The binder covers a stretch of a phosphoesterase from an Erysipelotrichia bacterium where a short helix and an aspartate-rich loop lie beside strands bearing nonpolar side chains. All structures and changes in binding here come from computation, not experiment.

Target sequence: MVNYTKIVVMSDSHGYSGNVYFVMDKEKDAHYMFHLGDVCDWPDIFDDLVIIKGNNDYFDLPDKIVTEIAGLRFFLIHSHRQSGFNLKNRLVDLAKENDCDIVLYGHTHMYNDEFVDGIRLLNPGSLYYNRDRSDIGYMIIEIFDDKKYTVTRKFL

Starting minibinder, 79 residues: MRPERFLSPAFLARMRESFLELLRNLGDEESVREVERRLRRFAVYADVDPRARAIYRALRRLFRRALRELRRRQGRRSR

Folding the sequences together gives this model.
């Protein structure tokens, strides 16, 4: 059996919903599409997007999601309530409490991909403005057989 | 009583109607793949919202029925 799963992860578009539509169209073959918060637009205009609530979103959206995809457990959170110098340790604690392998988070407007205490912390950066002045972008996670996967940063 | 985070009833209703429209227009393999992708993505919400889960299960049943009907039509027509 050949297994392949493609996940698109974006965040912090702050009302620039044209950027969200662009990514969704460009990556329309993805099996999953996640927006990690501060979409700052009506969430129901995005038929095909799973949205986490950010600190600037006013609609009822999930504050967090735990989901298993292709044998990997993902913890999705915006992280505005965990922010501070201990952010990464707090995210690791949440992942361990929920038996998750990977945390997908937003809020900081900075791309991140690192392992902390055996947990992978992934932030796609912003579709609006990155604090490190990198180009706006998103992330693709591709999962293959035996839970092998790759993470790729993409730019608009 | 414990507060729960829910997708709004209006959001869930619109998502349901969007799926029903896709099912009404089911006509080729690309449309089948699009419904499959959208159901897979919606299932993530079904994990955290019981109303989304109920809608998801109903839509899966309707999709299976619509797909069987499409296959019957394809079998009757020369292509």
């Amino acid at each position: 059996m050949v297994n392949y799963t493609k996940i698109v992860v974006m965040s912090d578009s702050h009302g620039y919903s044209g950027n969200v539509y662009f990514v969704m169209d460009k990556e329309k073959d993805a099996h999953y599409m996640f927006h990690l918060g501060d979409v700052c637009d009506w969430p129901d205009i995005f038929d095909d997007l799973v949205i986490i609530k950010g600190n600037n979103d006013y609609f009822d959206l999930p504050d967090k999601i735990v989901t298993e995809i292709a044998g990997l457990r993902f913890f999705l959170i915006h992280s505005h309530r965990q922010s501070g110098f201990n952010l990464k340790n707090r995210l690791v604690d949440l992942a361990k409490e929920n038996d998750c392998d990977i945390v997908l988070y937003g809020h900081t407007h900075m791309y991140n991909d690192e392992f902390v205490d055996g947990i992978r912390l992934l932030n796609p950066g912003s579709l609006y403005y990155n604090r490190d002045r990198s180009d706006i972008g998103y992330m693709i996670i591709e999962i293959f057989d035996d839970k092998k996967y790759t993470v790729t940063r993409k730019f608009l | 009583m414990r507060p729960e985070r829910f997708l709004s009833p209006a959001f869930l209703a619109r998502m349901r109607e969007s799926f029903l429209e896709l099912l009404r227009n089911l006509g080729d393999e690309e449309s089948v793949r699009e419904v499959e992708r959208r159901l897979r993505r919606f299932a993530v919400y079904a994990d955290v919202d019981p109303r989304a889960r109920a809608i998801y299960r109903a839509l899966r049943r309707l999709f299976r029925r619509a797909l069987r009907e499409l296959r019957r039509r394809q079998g009757r027509r020369s292509r």

Each round makes one or more swaps in the reference, the best design so far, which is initially the starting sequence.

What does R37S do, given that R37, in the binder's second helix, only grazes target K28 and A30? The variant is predicted to bind worse. It has no reliable pose, and such faint original contacts do not explain the loss.

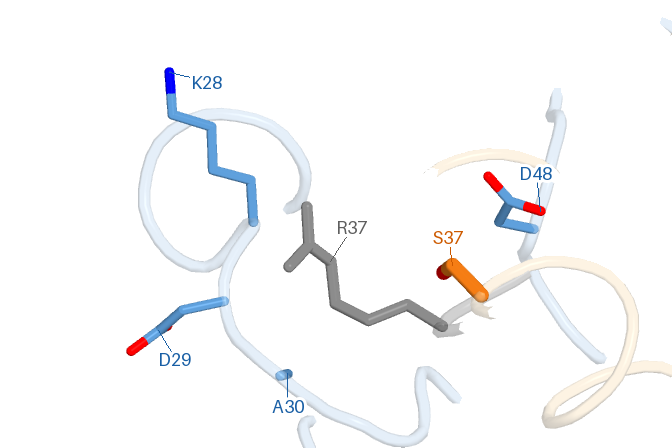
R37S is shown near target K28, A30 and D48, with the old side chain gray, the new one orange and target residues blue. Dashes in these pictures mark polar contacts in a single prediction; the text follows the consensus of the predictions, so the two can differ.

How does R5E/R14L/R41Q fare? The binder's loop residue R5 lies near the like-charged target K53, first-helix R14 forms a salt bridge with target D44, and second-helix R41 forms one with target D48. The trio is expected to reduce affinity. No dependable pose emerges, plausibly because two target acids lose their partners.

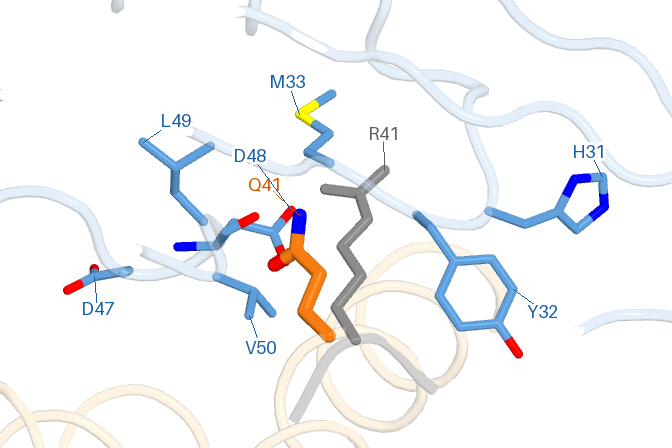
R41Q is overlaid on the earlier pose, beside target M33, D47 and D48.

What follows from R5F/F11R, where R5 sits near target K53 and first-helix F11 rests against target P43 and D44? This pair is predicted to improve binding and becomes the reference. R11 keeps the contact with target P43 and adds a salt bridge to D44. F5 finds no lasting partner, while binder F6 replaces L7 against target P62. The new charge pair probably helps, though relief of repulsion at position 5 may contribute.

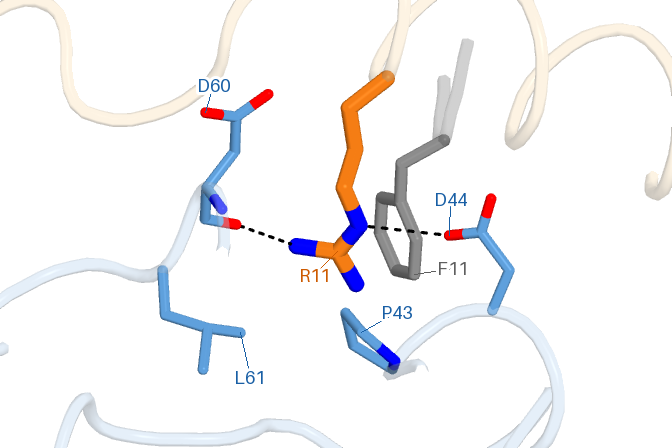
F11R appears with target P43 and D44.

What about R40L/R41Q in the second helix? R40 leans on target H31 and Y32, while R41 now hydrogen-bonds to the backbone of target F46 and D47. The variant comes out far behind in the prediction, with no trustworthy pose. Shorter, neutral side chains may serve poorly beside this acidic loop.

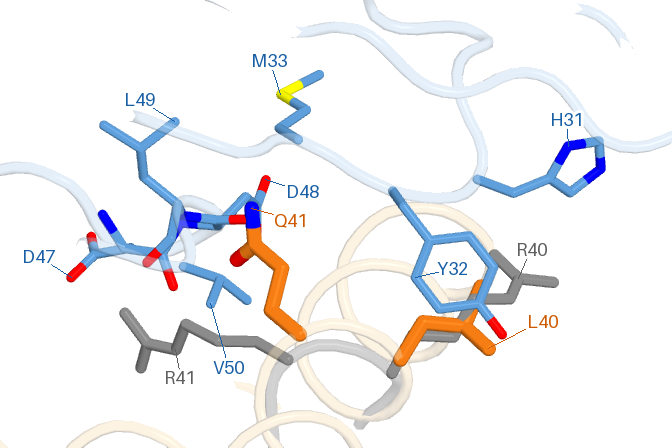
R40L/R41Q is overlaid on the earlier pose, near target H31, Y32 and D47.

How does the target respond to R37H/R38K/R41F? In the reference, R37 pairs with target D48, R38 pairs with target D47 and D48, and R41 holds that loop's backbone. The swaps are predicted to impair binding. H37 lies against target H31, K38 bridges only to target D48, and F41 touches target D48 and L49 without the hydrogen bonds. The lost polar contacts seem to outweigh new ones made by the binder's first helix.

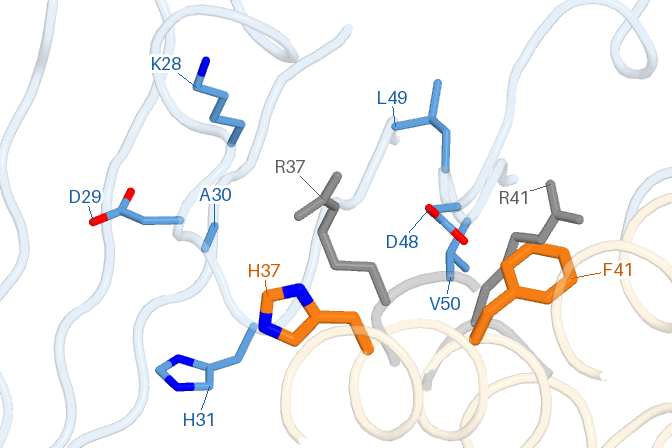
R37H and R41F are drawn with target H31, D48 and L49.

What if R38Y/R41H puts rings in place of two arginines that grip target D47 and D48? Predicted binding is much worse. The binder cannot be placed with confidence, perhaps because neither tyrosine nor a mostly neutral histidine supplies the charge that complements these aspartates.

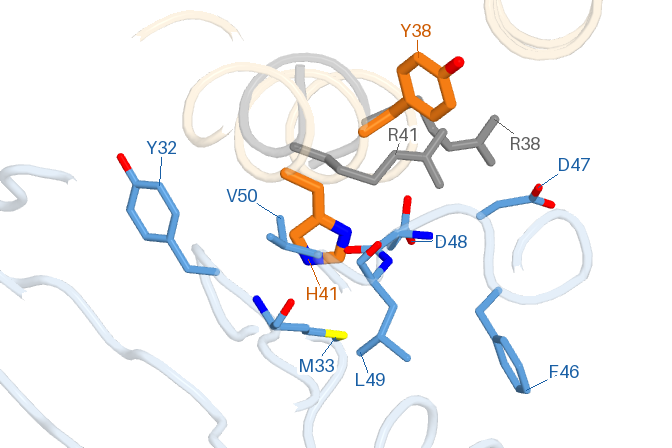
R38Y/R41H is superimposed on the earlier pose, by target F46, D47 and D48.

Where does F6L/Y45I land? F6, in the binder's opening loop, touches target P62, and second-helix Y45 covers target V50, P62 and I65 while hydrogen-bonding to the backbone of I51. It comes out behind in the prediction. L6 just brushes target D60, and I45 retains only target V50. The smaller side chains likely cover less surface, and isoleucine has no hydroxyl for the hydrogen bond.

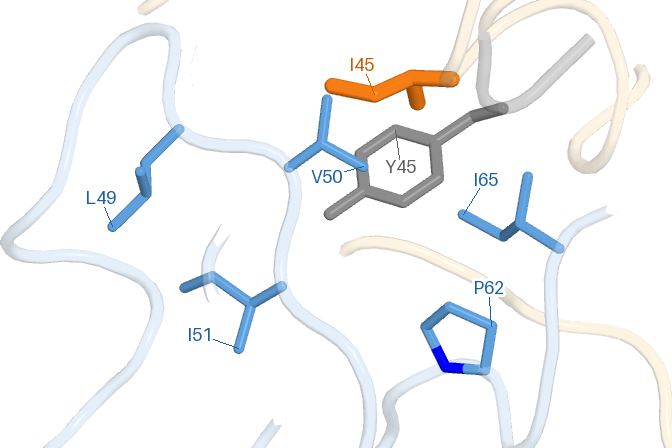
Y45I is shown among target V50, I51, P62 and I65.

What happens with R16K/R40A/R41A? First-helix R16 has no stable target contact, R40 meets target H31 and Y32, and R41 lies along target D47 through V50. Affinity is expected to fall sharply, and no reliable pose is found. Trimming the two interface arginines is a likelier cause than the conservative swap at 16.

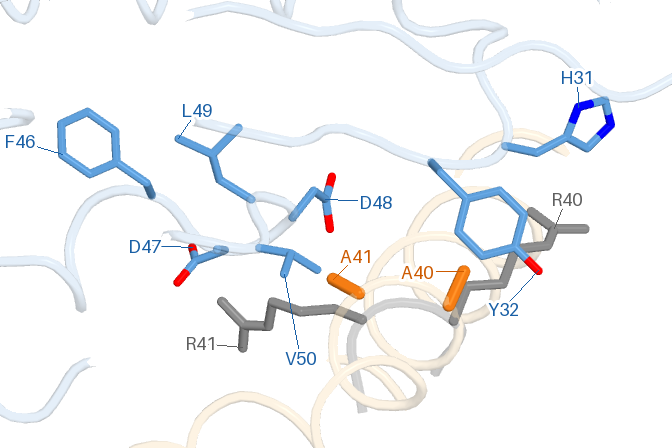
R40A and R41A are laid onto the earlier pose, with target H31, Y32 and D48.

How does R38H/R41F compare, replacing R38's salt bridges to target D47 and D48 and R41's bonds to the neighboring target backbone? It is predicted to bind far worse, and its placement is uncertain. F41 keeps a pose in the earlier round with lysine at 38, hinting that charge there matters, although position 37 also differs.

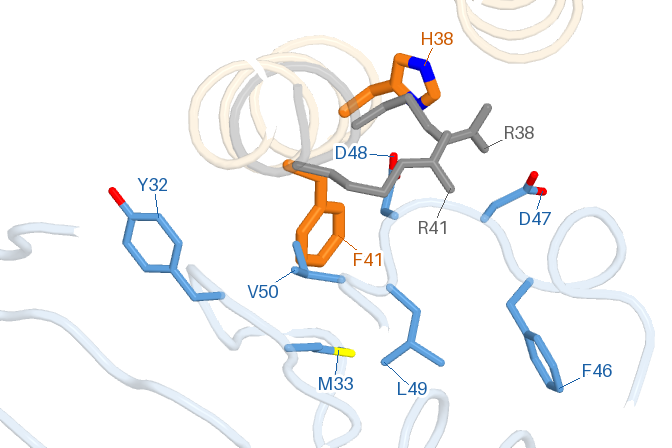
R38H/R41F appears beside target F46, D47 and D48.

What is the effect of R14D/R40P, when R14 pairs with target D44 and R40 rests on target H31 and Y32? The pair is predicted to impair binding severely, leaving no convincing pose. Aspartate could repel target D44, and proline could distort the binder's second helix.

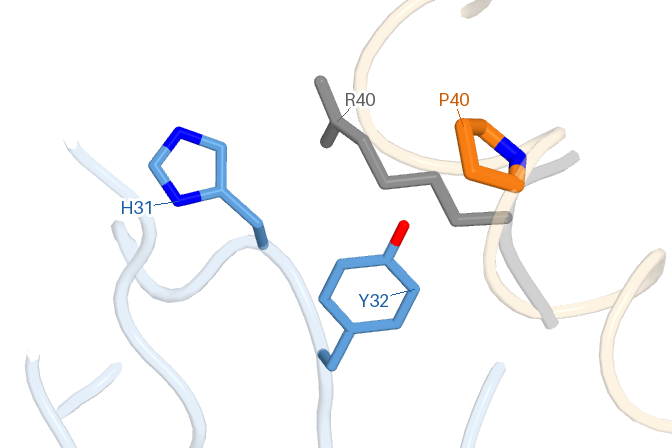
R40P is drawn next to target H31 and Y32.

What do the valines of R11V/Y45V bring? R11 bridges to target D44, and Y45 spans target V50, P62 and I65. They are expected to reduce affinity greatly. There is no dependable pose to inspect, but valine is probably too short and nonpolar for either role.

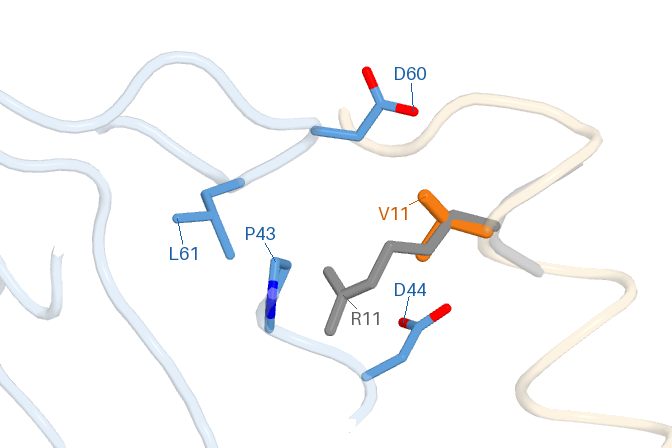
R11V is overlaid on the earlier pose, near target P43 and D44.

What comes of S8R/R11Y, given that the binder's loop residue S8 skims target D60 and R11 contacts target P43 and D44? The design is predicted to bind worse. R8 takes over the salt bridge to target D44 and meets W42, while Y11 lies against target D44. Binder F5 also replaces F6 on target P62, so the relocated bridge may come with a less favorable loop arrangement.

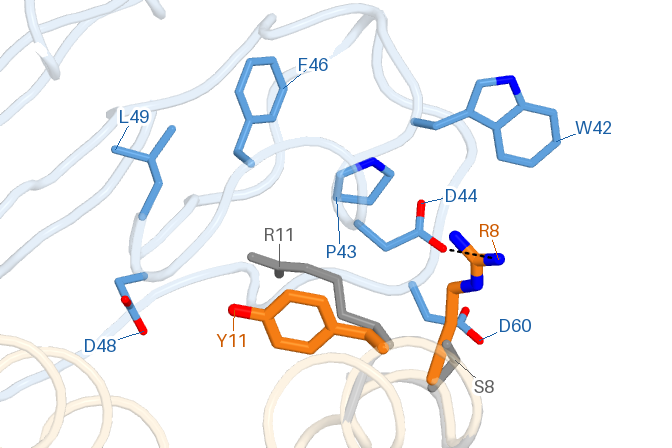
S8R/R11Y is shown with target W42 and D44, the old binder laid onto the new pose.

How does R11L/R38W turn out, with R11 paired to target D44 and R38 to target D47 and D48? The prediction puts it behind. L11 sits against target P43 and D44, and W38 against target D48. Contact alone apparently does not make up for the salt bridges.

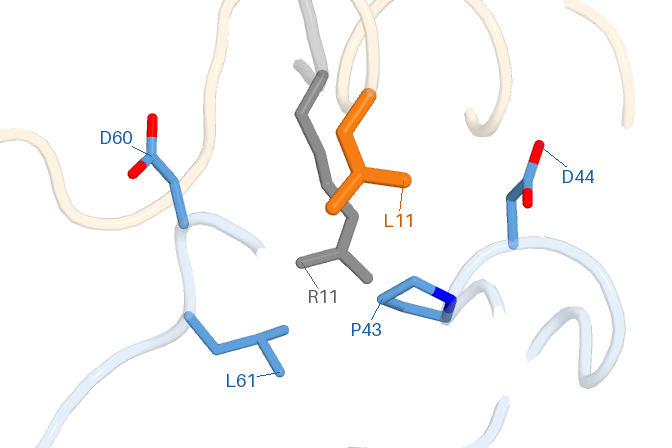
R11L appears alongside target P43 and D44.

What about L7F/R40A, where L7 in the binder's loop hardly reaches target D60 and R40 lies on target H31 and Y32? These swaps are expected to reduce affinity. F7 makes no consistent contact, and A40 keeps only target Y32. Losing the reach to target H31 may be the cost.

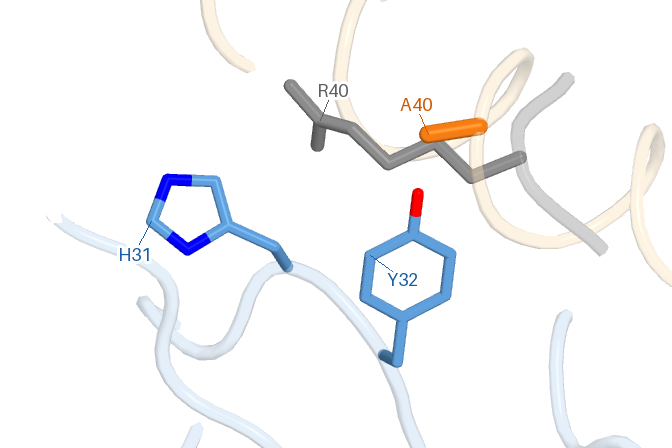
R40A is shown facing target H31 and Y32.

How does R14H/E30D/R41K perform? R14 bridges to target D44, second-helix E30 has no regular target partner, and R41 bonds to the backbone of target F46 and D47. It comes out far ahead in the prediction and is the new reference. K41 keeps those bonds and adds one to the backbone of target L49, while H14 and D30 make no lasting contact. Binder E4 also gains contacts with target P62 and D63, though Y45 leaves target P62. Lysine's compact ammonium group may fit the loop's carbonyls especially well, but no variant isolates that swap.

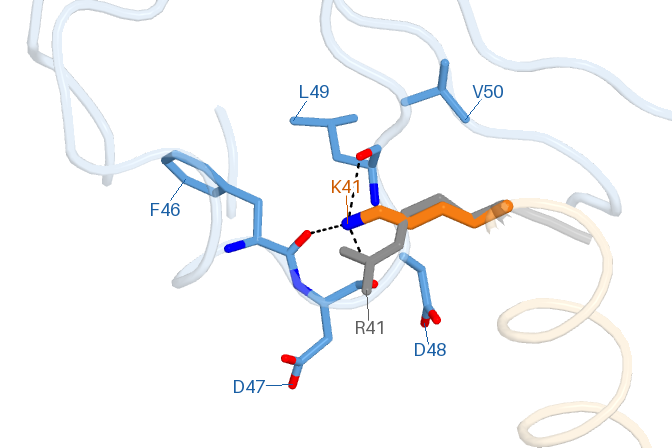
R41K is drawn with target F46, D47 and L49.

What does M1Q/F6V/R40A do to this reference? In the binder's opening loop, M1 lies on target K64, V66 and F75, and F6 on target D60, L61 and P62; R40 still meets target H31 and Y32. Binding is predicted to be much worse. Q1 loses its hold, V6 merely grazes target D60, A40 keeps only target Y32, and binder E4 lets go of target P62 and D63. The opening loop seems to peel away, although the loss at 40 may also count.

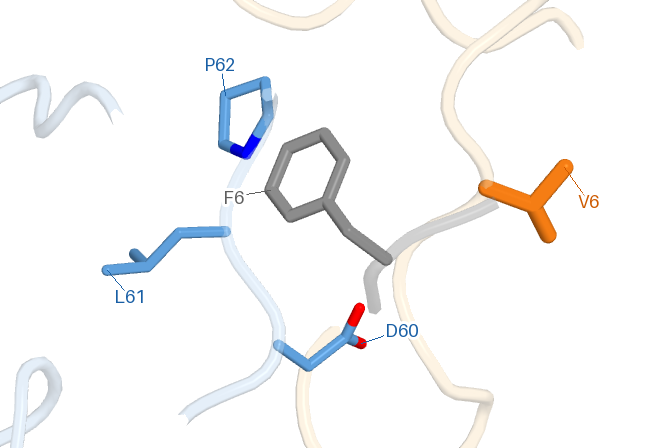
F6V appears by target D60, L61 and P62.

What results from E4Q/R11E? Binder E4 bonds to the backbone of target D63 and K64, close to D63's like charge, and R11 pairs with target D44. The combination is expected to reduce affinity steeply, with no reliable pose. Glutamate facing target D44 probably costs more than any relief from neutralizing position 4.

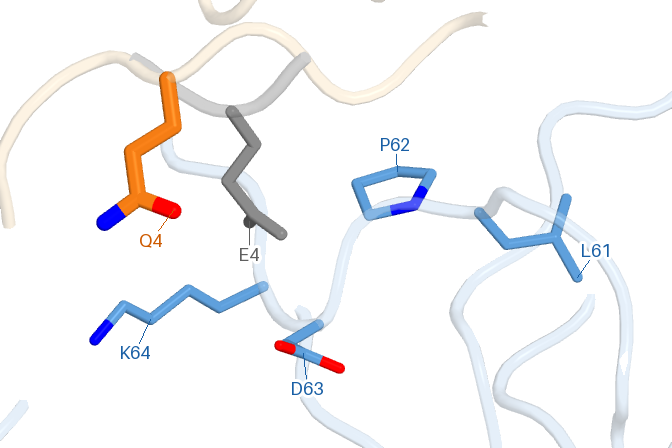
E4Q is shown near target P62, D63 and K64.

Does D47T matter, when the binder's own D47, in its second helix, makes no persistent target contact? The swap is expected to enhance affinity, and it is carried forward. T47 lightly touches target I65, V66 and T67, and binder R11 settles against target D44. Such light contacts explain little, but a neutral side chain may suit this largely nonpolar strand better.

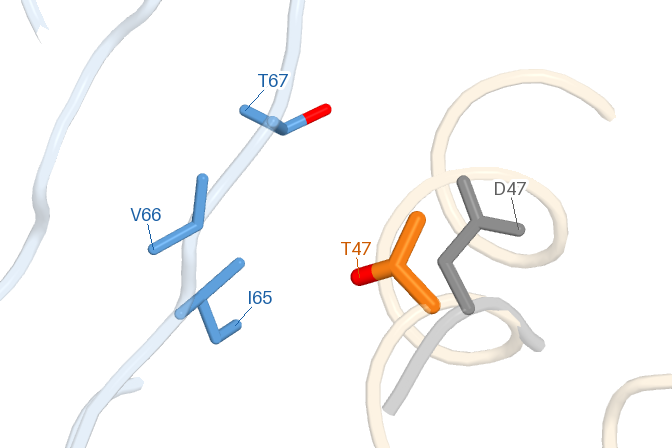
Binder swap D47T is drawn beside target I65, V66 and T67.

How does M1Q/F6Y/L62E fare? M1 rests on target K64, V66 and N98, F6 covers target D60 through P62, and third-helix L62 has no stable target contact. The variant falls far behind in the prediction. Q1 and E62 find no steady partner, Y6 only brushes target D60, and binder E4 again loses its grip. Added polarity may dislodge the opening loop, and E62 could also unsettle the binder's fold.

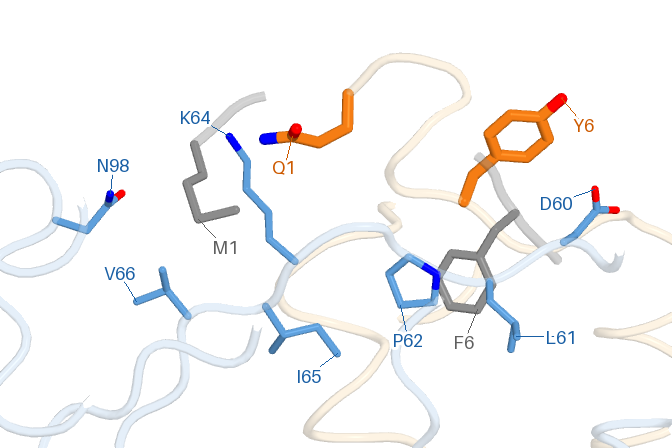
M1Q and F6Y appear with target D60, P62, K64 and V66.

The best design overall carries R5F/F11R/R14H/E30D/R41K/D47T and is predicted, with a confidently modelled interface, to bind far better than the start.

Its sequence: MRPEFFLSPARLAHMRESFLELLRNLGDEDSVREVERRLRKFAVYATVDPRARAIYRALRRLFRRALRELRRRQGRRSR

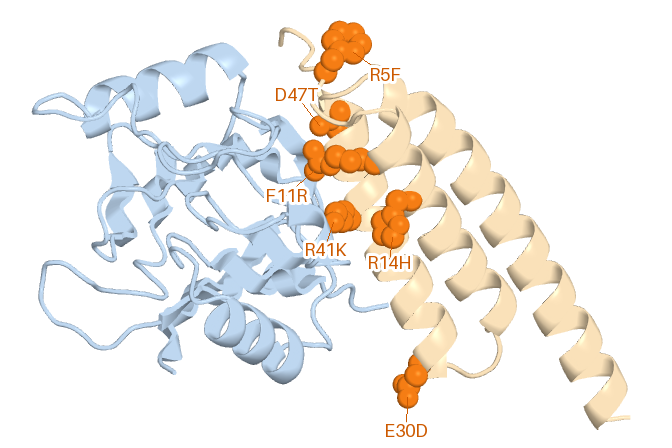
The whole final complex has the target in pale blue, the binder in pale orange and the side chains that differ from the start as orange spheres.

The predictions favor positive side chains facing the target's acids: binder R11 at target D44, binder R37 and R38 around target D47 and D48, and lysine at binder position 41 against the backbone of target F46, D47 and L49. Beside these, they favor a long R40 across target H31 and Y32, and Y45 covering target V50 and I65 while bonding to the backbone of I51. Binder V44 and V48, never varied, complete that nonpolar patch, and threonine is preferred to aspartate at binder position 47. In the opening loop, nonpolar M1 and F6 appear to hold E4 against the backbone of target D63.

The predictions disfavor neutral or acidic replacements at binder positions 11, 37, 38 and 41, shorter side chains at 40 and 45, and smaller or more polar ones at 1 and 6. Most of these preferences are inferred from combined swaps, since only R37S and D47T are tested alone.